Mutating a minibinder against a bacterial DUF4625 protein

The target was a bacterial DUF4625 domain-containing protein.

Target sequence: MSGVLASCLQGVKYPPEPQITYLSYTETDSLDLLGNPTSHFVLITFEFTDGDGNLGEPESSLTKNLFVSEYGILNGEKQTPVESQYRMPDITPKGQNKSLKGEVDVDIVLFANYPYDSVQFEIYIKDRSNNESNIITTPIIPL

Starting binder sequence: MEEKYDFFPAKLPKEKAKELLKQILEEMDVDVDEILENLPDVLEIEKDGKVVRIEYNKDDDIYIIQIMDIRVF

This is the structural model for those sequences.
């Protein structure tokens, strides 16, 4: 009916729990004067939504809310992950509409003597109510 | 010359940390000179949705650098 169609046209409502979607990666090497790689810069991009608008932490907070598991891969064998934690800043909307949608780029630096030939990442986030998002997994990234 | 880094977590010697931080902060149009002269044990800079954090781990004598960019639609 018309009311339902108008509701669909007025905007998208998101679940109150955070949800994330893997979008892309890029990998870029820096080089020294001899042309040898000195670092691998892995940029991972994902999309987030949150219907409650309670994502992020203020700068003074010790709370981390973005979690990355780094799986080094050597000769097809996935190794024990290295865990990292980040603080997304407070992005609480100011208006009546508390729905959040956005993108995050996470830059990860691996040095040229990184002992694995590829890498794979798992990422999830938490809101201020301690709800976890789904976990996204990147493709295997050649290095 | 051999550069040696721990991979888990990556060990980042002070001079490499300064090189990387300089590159990142200049890209953000942040004045790096004072920061690099007096590199703190913990630094977090947020500008235009980009967040860069460094942390010195004294137990392992390494710097850990975290970089994130957030765009809200």
């Amino acid at each position: 009916m018309s009311g339902v169609l108008a509701s669909c046209l007025q905007g998208v409502k998101y679940p109150p729990e955070p949800q994330i979607t893997y979008l892309s990666y890029t990998e870029t090497d820096s080089l020294d004067l001899l042309g040898n790689p000195t670092s691998h810069f892995v940029l991972i991009t994902f999309e987030f939504t949150d219907g409650d608008g309670n994502l992020g932490e203020p700068e003074s907070s010790l709370t981390k809310n973005l979690f990355v598991s780094e799986y080094g891969i050597l000769n097809g064998e996935k190794q024990t992950p290295v865990e990292s934690q980040y603080r997304m800043p407070d992005i609480t909307p100011k208006g009546q509409n508390k729905s959040l949608k956005g993108e995050v780029d996470v830059d990860i630096v691996l040095f040229a003597n990184y002992p694995y030939d590829s890498v794979q990442f798992e990422i999830y986030i938490k809101d201020r109510s301690n709800n976890e998002s789904n976990i996204i997994t990147t493709p295997i990234i050649p290095l | 010359m051999e550069e040696k880094y721990d991979f888990f977590p990556a060990k980042l010697p002070k001079e490499k940390a300064k090189e990387l931080l300089k590159q990142i902060l200049e890209e953000m149009d942040v004045d790096v000179d004072e920061i690099l002269e007096n590199l703190p044990d913990v630094l977090e800079i947020e500008k235009d949705g980009k967040v860069v954090r460094i942390e010195y781990n004294k137990d392992d004598d390494i710097y850990i650098i975290q970089i994130m960019d957030i765009r809200v639609f």

Every structure and outcome described here came from computation, and none was measured.

The first step, Y5M, was predicted to be harmless. Tyr5, in the binder's first helix, had no steady contact to lose, and methionine only grazed target Val82 in a shifted pose. The starting design remained the parent sequence.

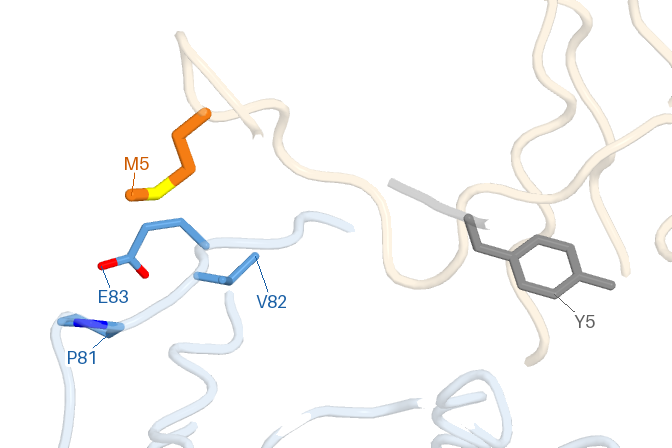
Y5M near target Pro81, Val82 and Glu83, with the old side chain gray, the new one orange and target residues blue. Only one of the repeated predictions is pictured each time, with dashes for its possible hydrogen bonds; the description keeps to bonds found in a majority of the models.

F73Q left predicted binding about the same and was not kept. The binder's terminal Phe73 lay against target Lys101, Gly102 and Glu103. Glutamine touched only Lys101 but preserved the backbone hydrogen bond to it, suggesting that the ring was dispensable.

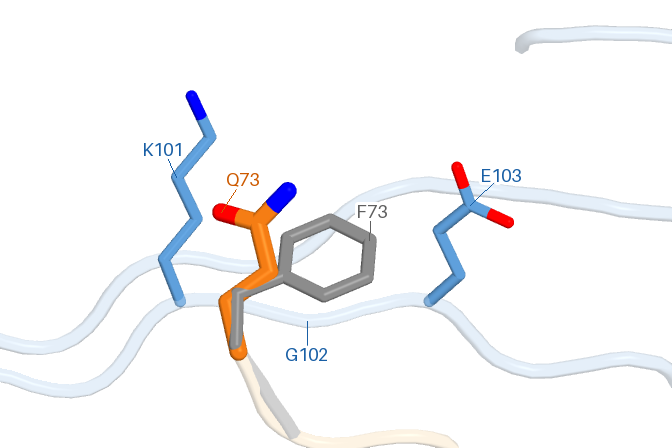
F73Q beside target Lys101, Gly102 and Glu103.

P9A+Q66S was predicted to impair binding and was dropped. Binder Pro9, in a loop, had no steady contact, whereas Gln66, on the fourth strand, hydrogen-bonded to the backbone of target Gln85 and rested against Tyr86. The variant could not be placed reliably. Serine may have been too short, though losing proline's rigidity could also have mattered.

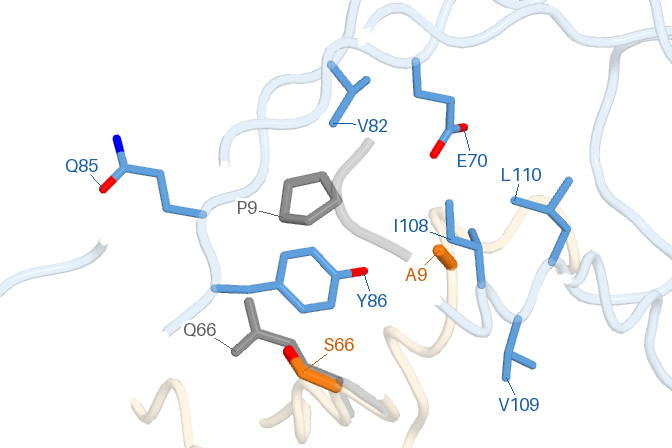
P9A+Q66S laid onto the earlier pose, near target Gln85, Tyr86 and Val109.

F8A+A10M was predicted to be neutral, so the parent sequence stood. The binder's loop residue Phe8 had only brushed target Val82. The pose shifted, and neither Ala8 nor Met10, on the first strand, made steady contact.

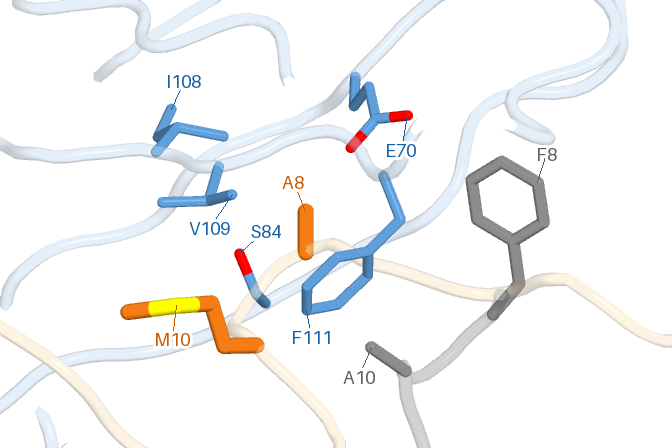
F8A+A10M near target Glu70, Ser84 and Phe111.

Next, F8A+F73H gave a similar predicted binder and was set aside. In a shifted pose, binder Ala8 grazed target Val109. His73 kept the backbone hydrogen bond to target Lys101 and contact with Gly102, losing Glu103. Neither phenylalanine appeared essential.

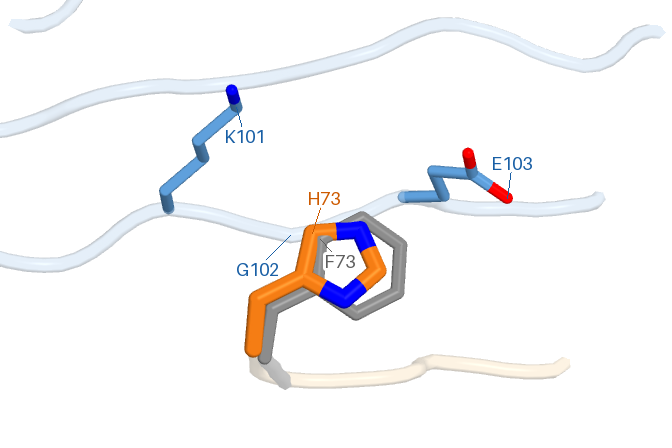
F73H beside target Lys101, Gly102 and Glu103.

I70F+F73W was predicted to destabilize the complex and was rejected. Ile70, on the binder's fourth strand, had nestled among target Phe48, Met88, Pro89 and Val104, and the variant had no dependable placement. A rigid ring may have crowded this hydrophobic site, but the larger Trp73 could have shared the blame.

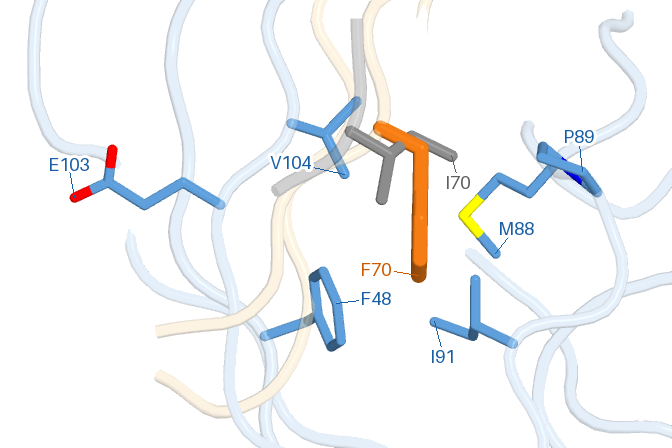
I70F laid onto the earlier pose, among target Phe48, Met88, Pro89 and Val104.

E44R+E46N, on the binder's second strand, made little difference to predicted binding and was not retained. Glu44 had formed a salt bridge with target Arg87. Arg44 put a like charge there but hydrogen-bonded to the backbone of target Glu59. Asn46 only skimmed target Pro89, where Glu46 had rested, and Ile91. New contacts elsewhere, from binder Phe8 to target Ser84 and binder Met68 to target Val106, may have offset the losses.

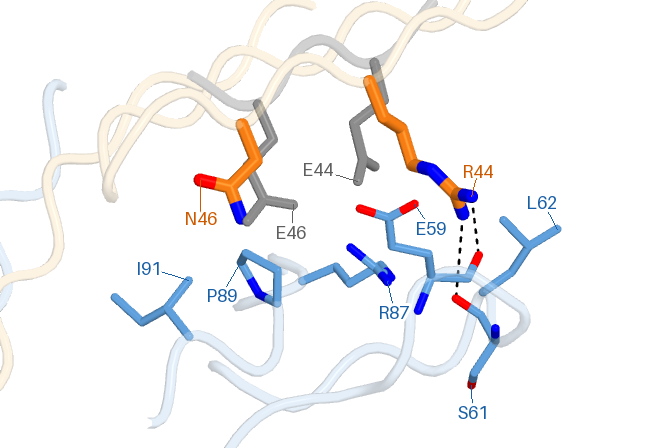
E44R+E46N near target Glu59, Arg87, Pro89 and Ile91.

The Q66R variant was predicted to bind more weakly and was discarded. With this mutation alone, the binder could no longer be positioned with confidence. Together with the earlier serine variant, this suggested that glutamine's length and neutral amide suited the site at target Gln85 and Tyr86.

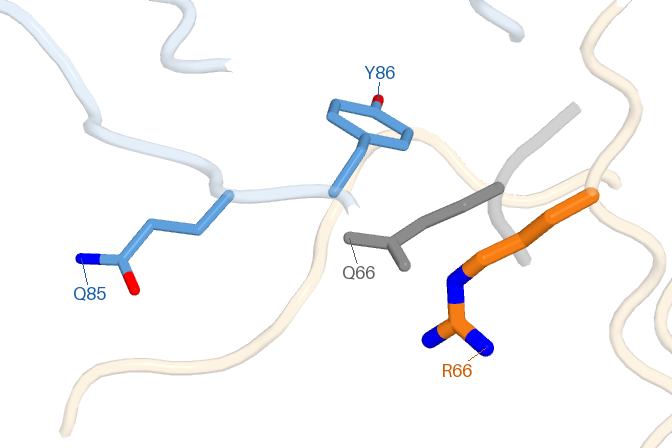
Q66R beside target Gln85 and Tyr86.

F8S+R53W was predicted to improve binding and became the parent sequence. Arg53, on the binder's third strand, had sat near the like charge of target Lys64. Tryptophan removed that charge and lay against target Leu62 and Arg87. Binder Ser8 exchanged a faint touch on target Val82 for hydrogen bonds with Ser84 and Tyr86. As the pose shifted, binder Glu55 gained a salt bridge with target Lys64, while binder Leu12 left target Phe111. Either mutation could have driven the gain.

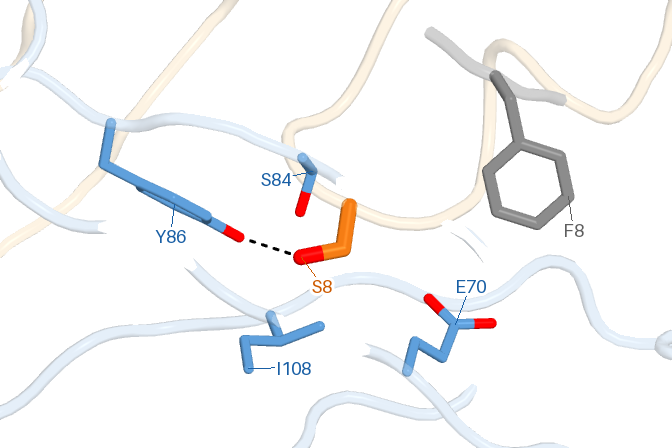
F8S near target Glu70, Ser84 and Tyr86.

M68A was predicted to be harmful and was not adopted. Met68, on the binder's fourth strand, had reached target Tyr86 and Met88. Alanine only grazed target Val104, Asp105 and Val106, and the pose shifted. Its methyl group probably left this hydrophobic site underfilled.

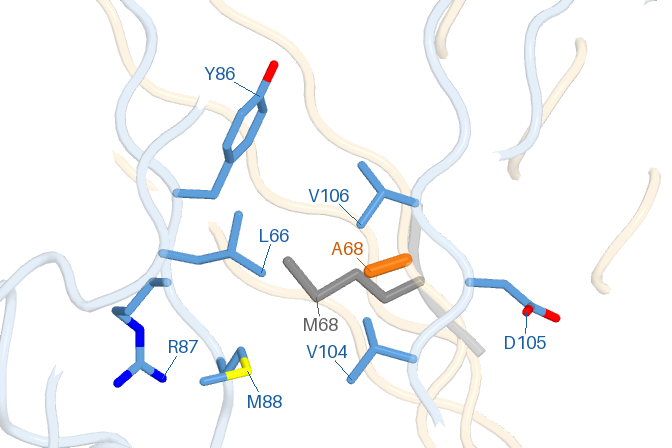
M68A among target Leu66, Tyr86, Met88 and Val106.

With F7M, predicted binding hardly changed, and the parent sequence stayed. The binder's loop residue Phe7 had leaned on target Phe111, while methionine just reached Val109. That aromatic contact seemed to contribute little in this pose.

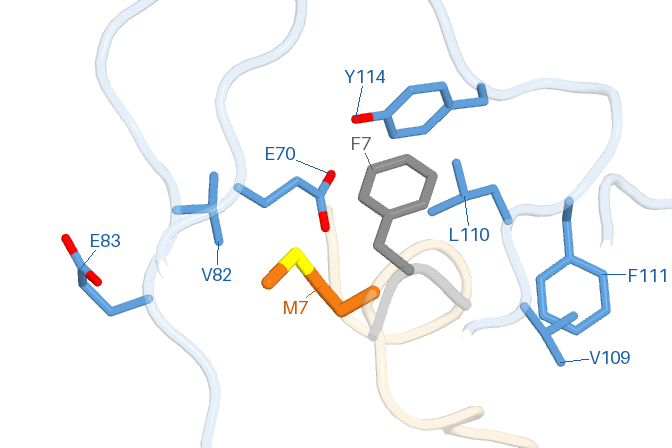
F7M near target Val109, Phe111 and Tyr114.

D6I+P9F produced a much poorer predicted binder and was dropped. In the parent sequence, Asp6 of the binder's first helix touched target Phe111, and binder Pro9 touched target Tyr86. No trustworthy pose emerged for the variant. Losing a polar helix residue or replacing a compact proline with a bulky ring might each have been responsible.

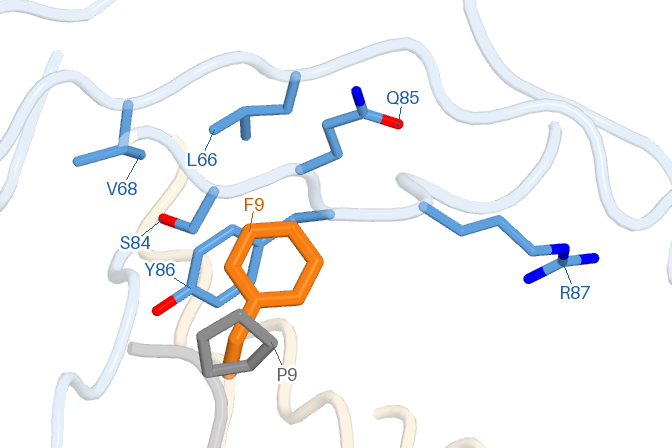
P9F laid onto the earlier pose, near target Leu66, Ser84 and Tyr86.

L20Y, in the binder's second helix, was predicted to be helpful and was carried forward. Leu20 had no steady contact in the parent sequence, and tyrosine only brushed target Phe41. Binder Ser8 also lost its hydrogen bond to target Tyr86, so the contacts did not explain the improvement.

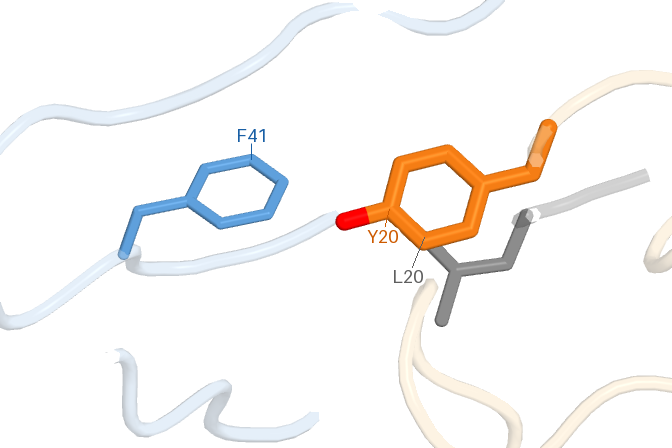
L20Y beside target Phe41.

D6N+M68L was predicted to stabilize the complex greatly and gave the next parent sequence. Binder Asp6 had been making only faint contact with target Phe111. Asparagine, which can donate as well as accept hydrogen bonds, bonded to the backbone and side chain of target Asn113 and lay against Tyr114. Binder Leu68 kept methionine's contacts with target Leu66, Tyr86 and Met88 and added Val106, perhaps because its branched shape fitted better. Binder Phe7 also settled against target Glu70, Val82 and Tyr116. Neither mutation was tested alone, so the credit could not be divided.

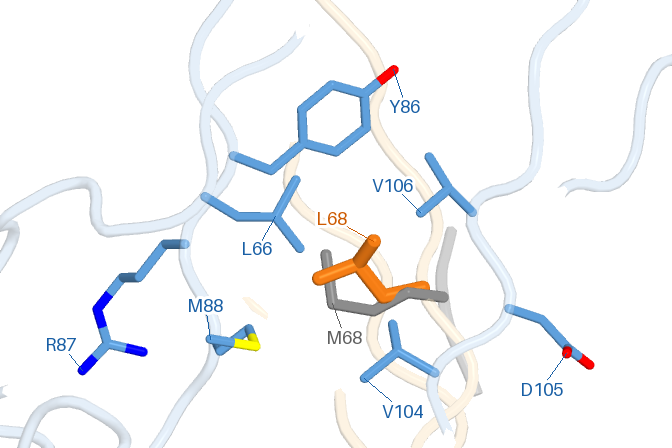
M68L among target Leu66, Tyr86, Met88 and Val106.

D69Y was predicted to be harmless but was not kept. On the binder's fourth strand, tyrosine removed a like charge near target Asp105, preserved the backbone hydrogen bond to it and reached Leu43. However, the pose shifted, and binder Tyr5 engaged target Phe111, Asn113 and Tyr114 while binder Asn6 lost Asn113. Gains and losses may have cancelled.

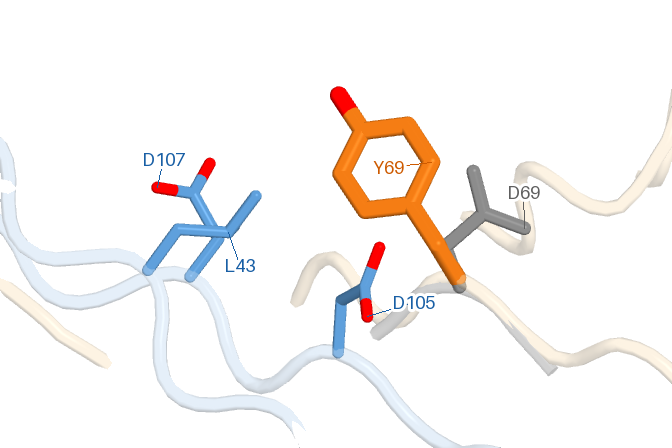
D69Y near target Leu43, Asp105 and Asp107.

E46D+R71P was predicted to impair binding severely and was rejected. Arg71, on the binder's fourth strand, had paired with the backbone of target Glu103 and formed salt bridges with Glu103 and Asp105, whereas binder Glu46 only grazed target Pro89. The variant took a different pose, with neither new residue in steady contact. Proline, lacking both a backbone NH and a charge, was the likelier cause, though it was not tested alone.

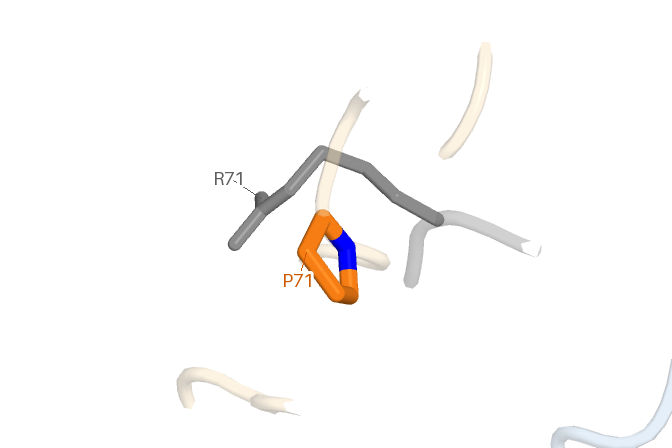
R71P with the old binder laid onto the new pose, and no target residue close enough to be drawn.

The best design carried D6N+F8S+L20Y+R53W+M68L. It was a far better predicted binder than the start, with a confidently modelled interface.

Final binder sequence: MEEKYNFSPAKLPKEKAKEYLKQILEEMDVDVDEILENLPDVLEIEKDGKVVWIEYNKDDDIYIIQILDIRVF

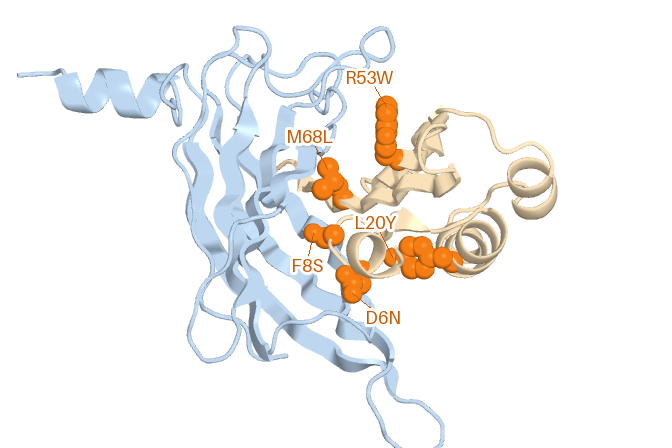
The final complex, with the target pale blue, the binder pale orange and the mutated side chains as orange spheres.

Overall, the predictions favored a binder whose fourth strand and tail paired with the target's strand, through backbone hydrogen bonds from Ile67, Asp69, Arg71 and Phe73 to target Asp107, Asp105, Glu103 and Lys101. Along it, they favored glutamine at 66, sizeable aliphatic side chains at 68 and 70 for the hydrophobic surface around target Met88, and arginine at 71 facing the acidic Glu103 and Asp105.

Around that strand, the favored design had an amide at binder position 6 for target Asn113, a small hydroxyl at 8 that ended up bonded to target Glu70, and an uncharged aromatic at 53 near target Lys64 and Arg87, although each arrived with another mutation. Tyrosine was favored at 20 for unclear reasons. Binder positions 5, 7, 10, 44, 69 and 73 tolerated some change. The predictions argued against arginine at 66 and alanine at 68 and, less certainly because they came in pairs, against proline at 71, an aromatic ring at 70 and replacing Pro9.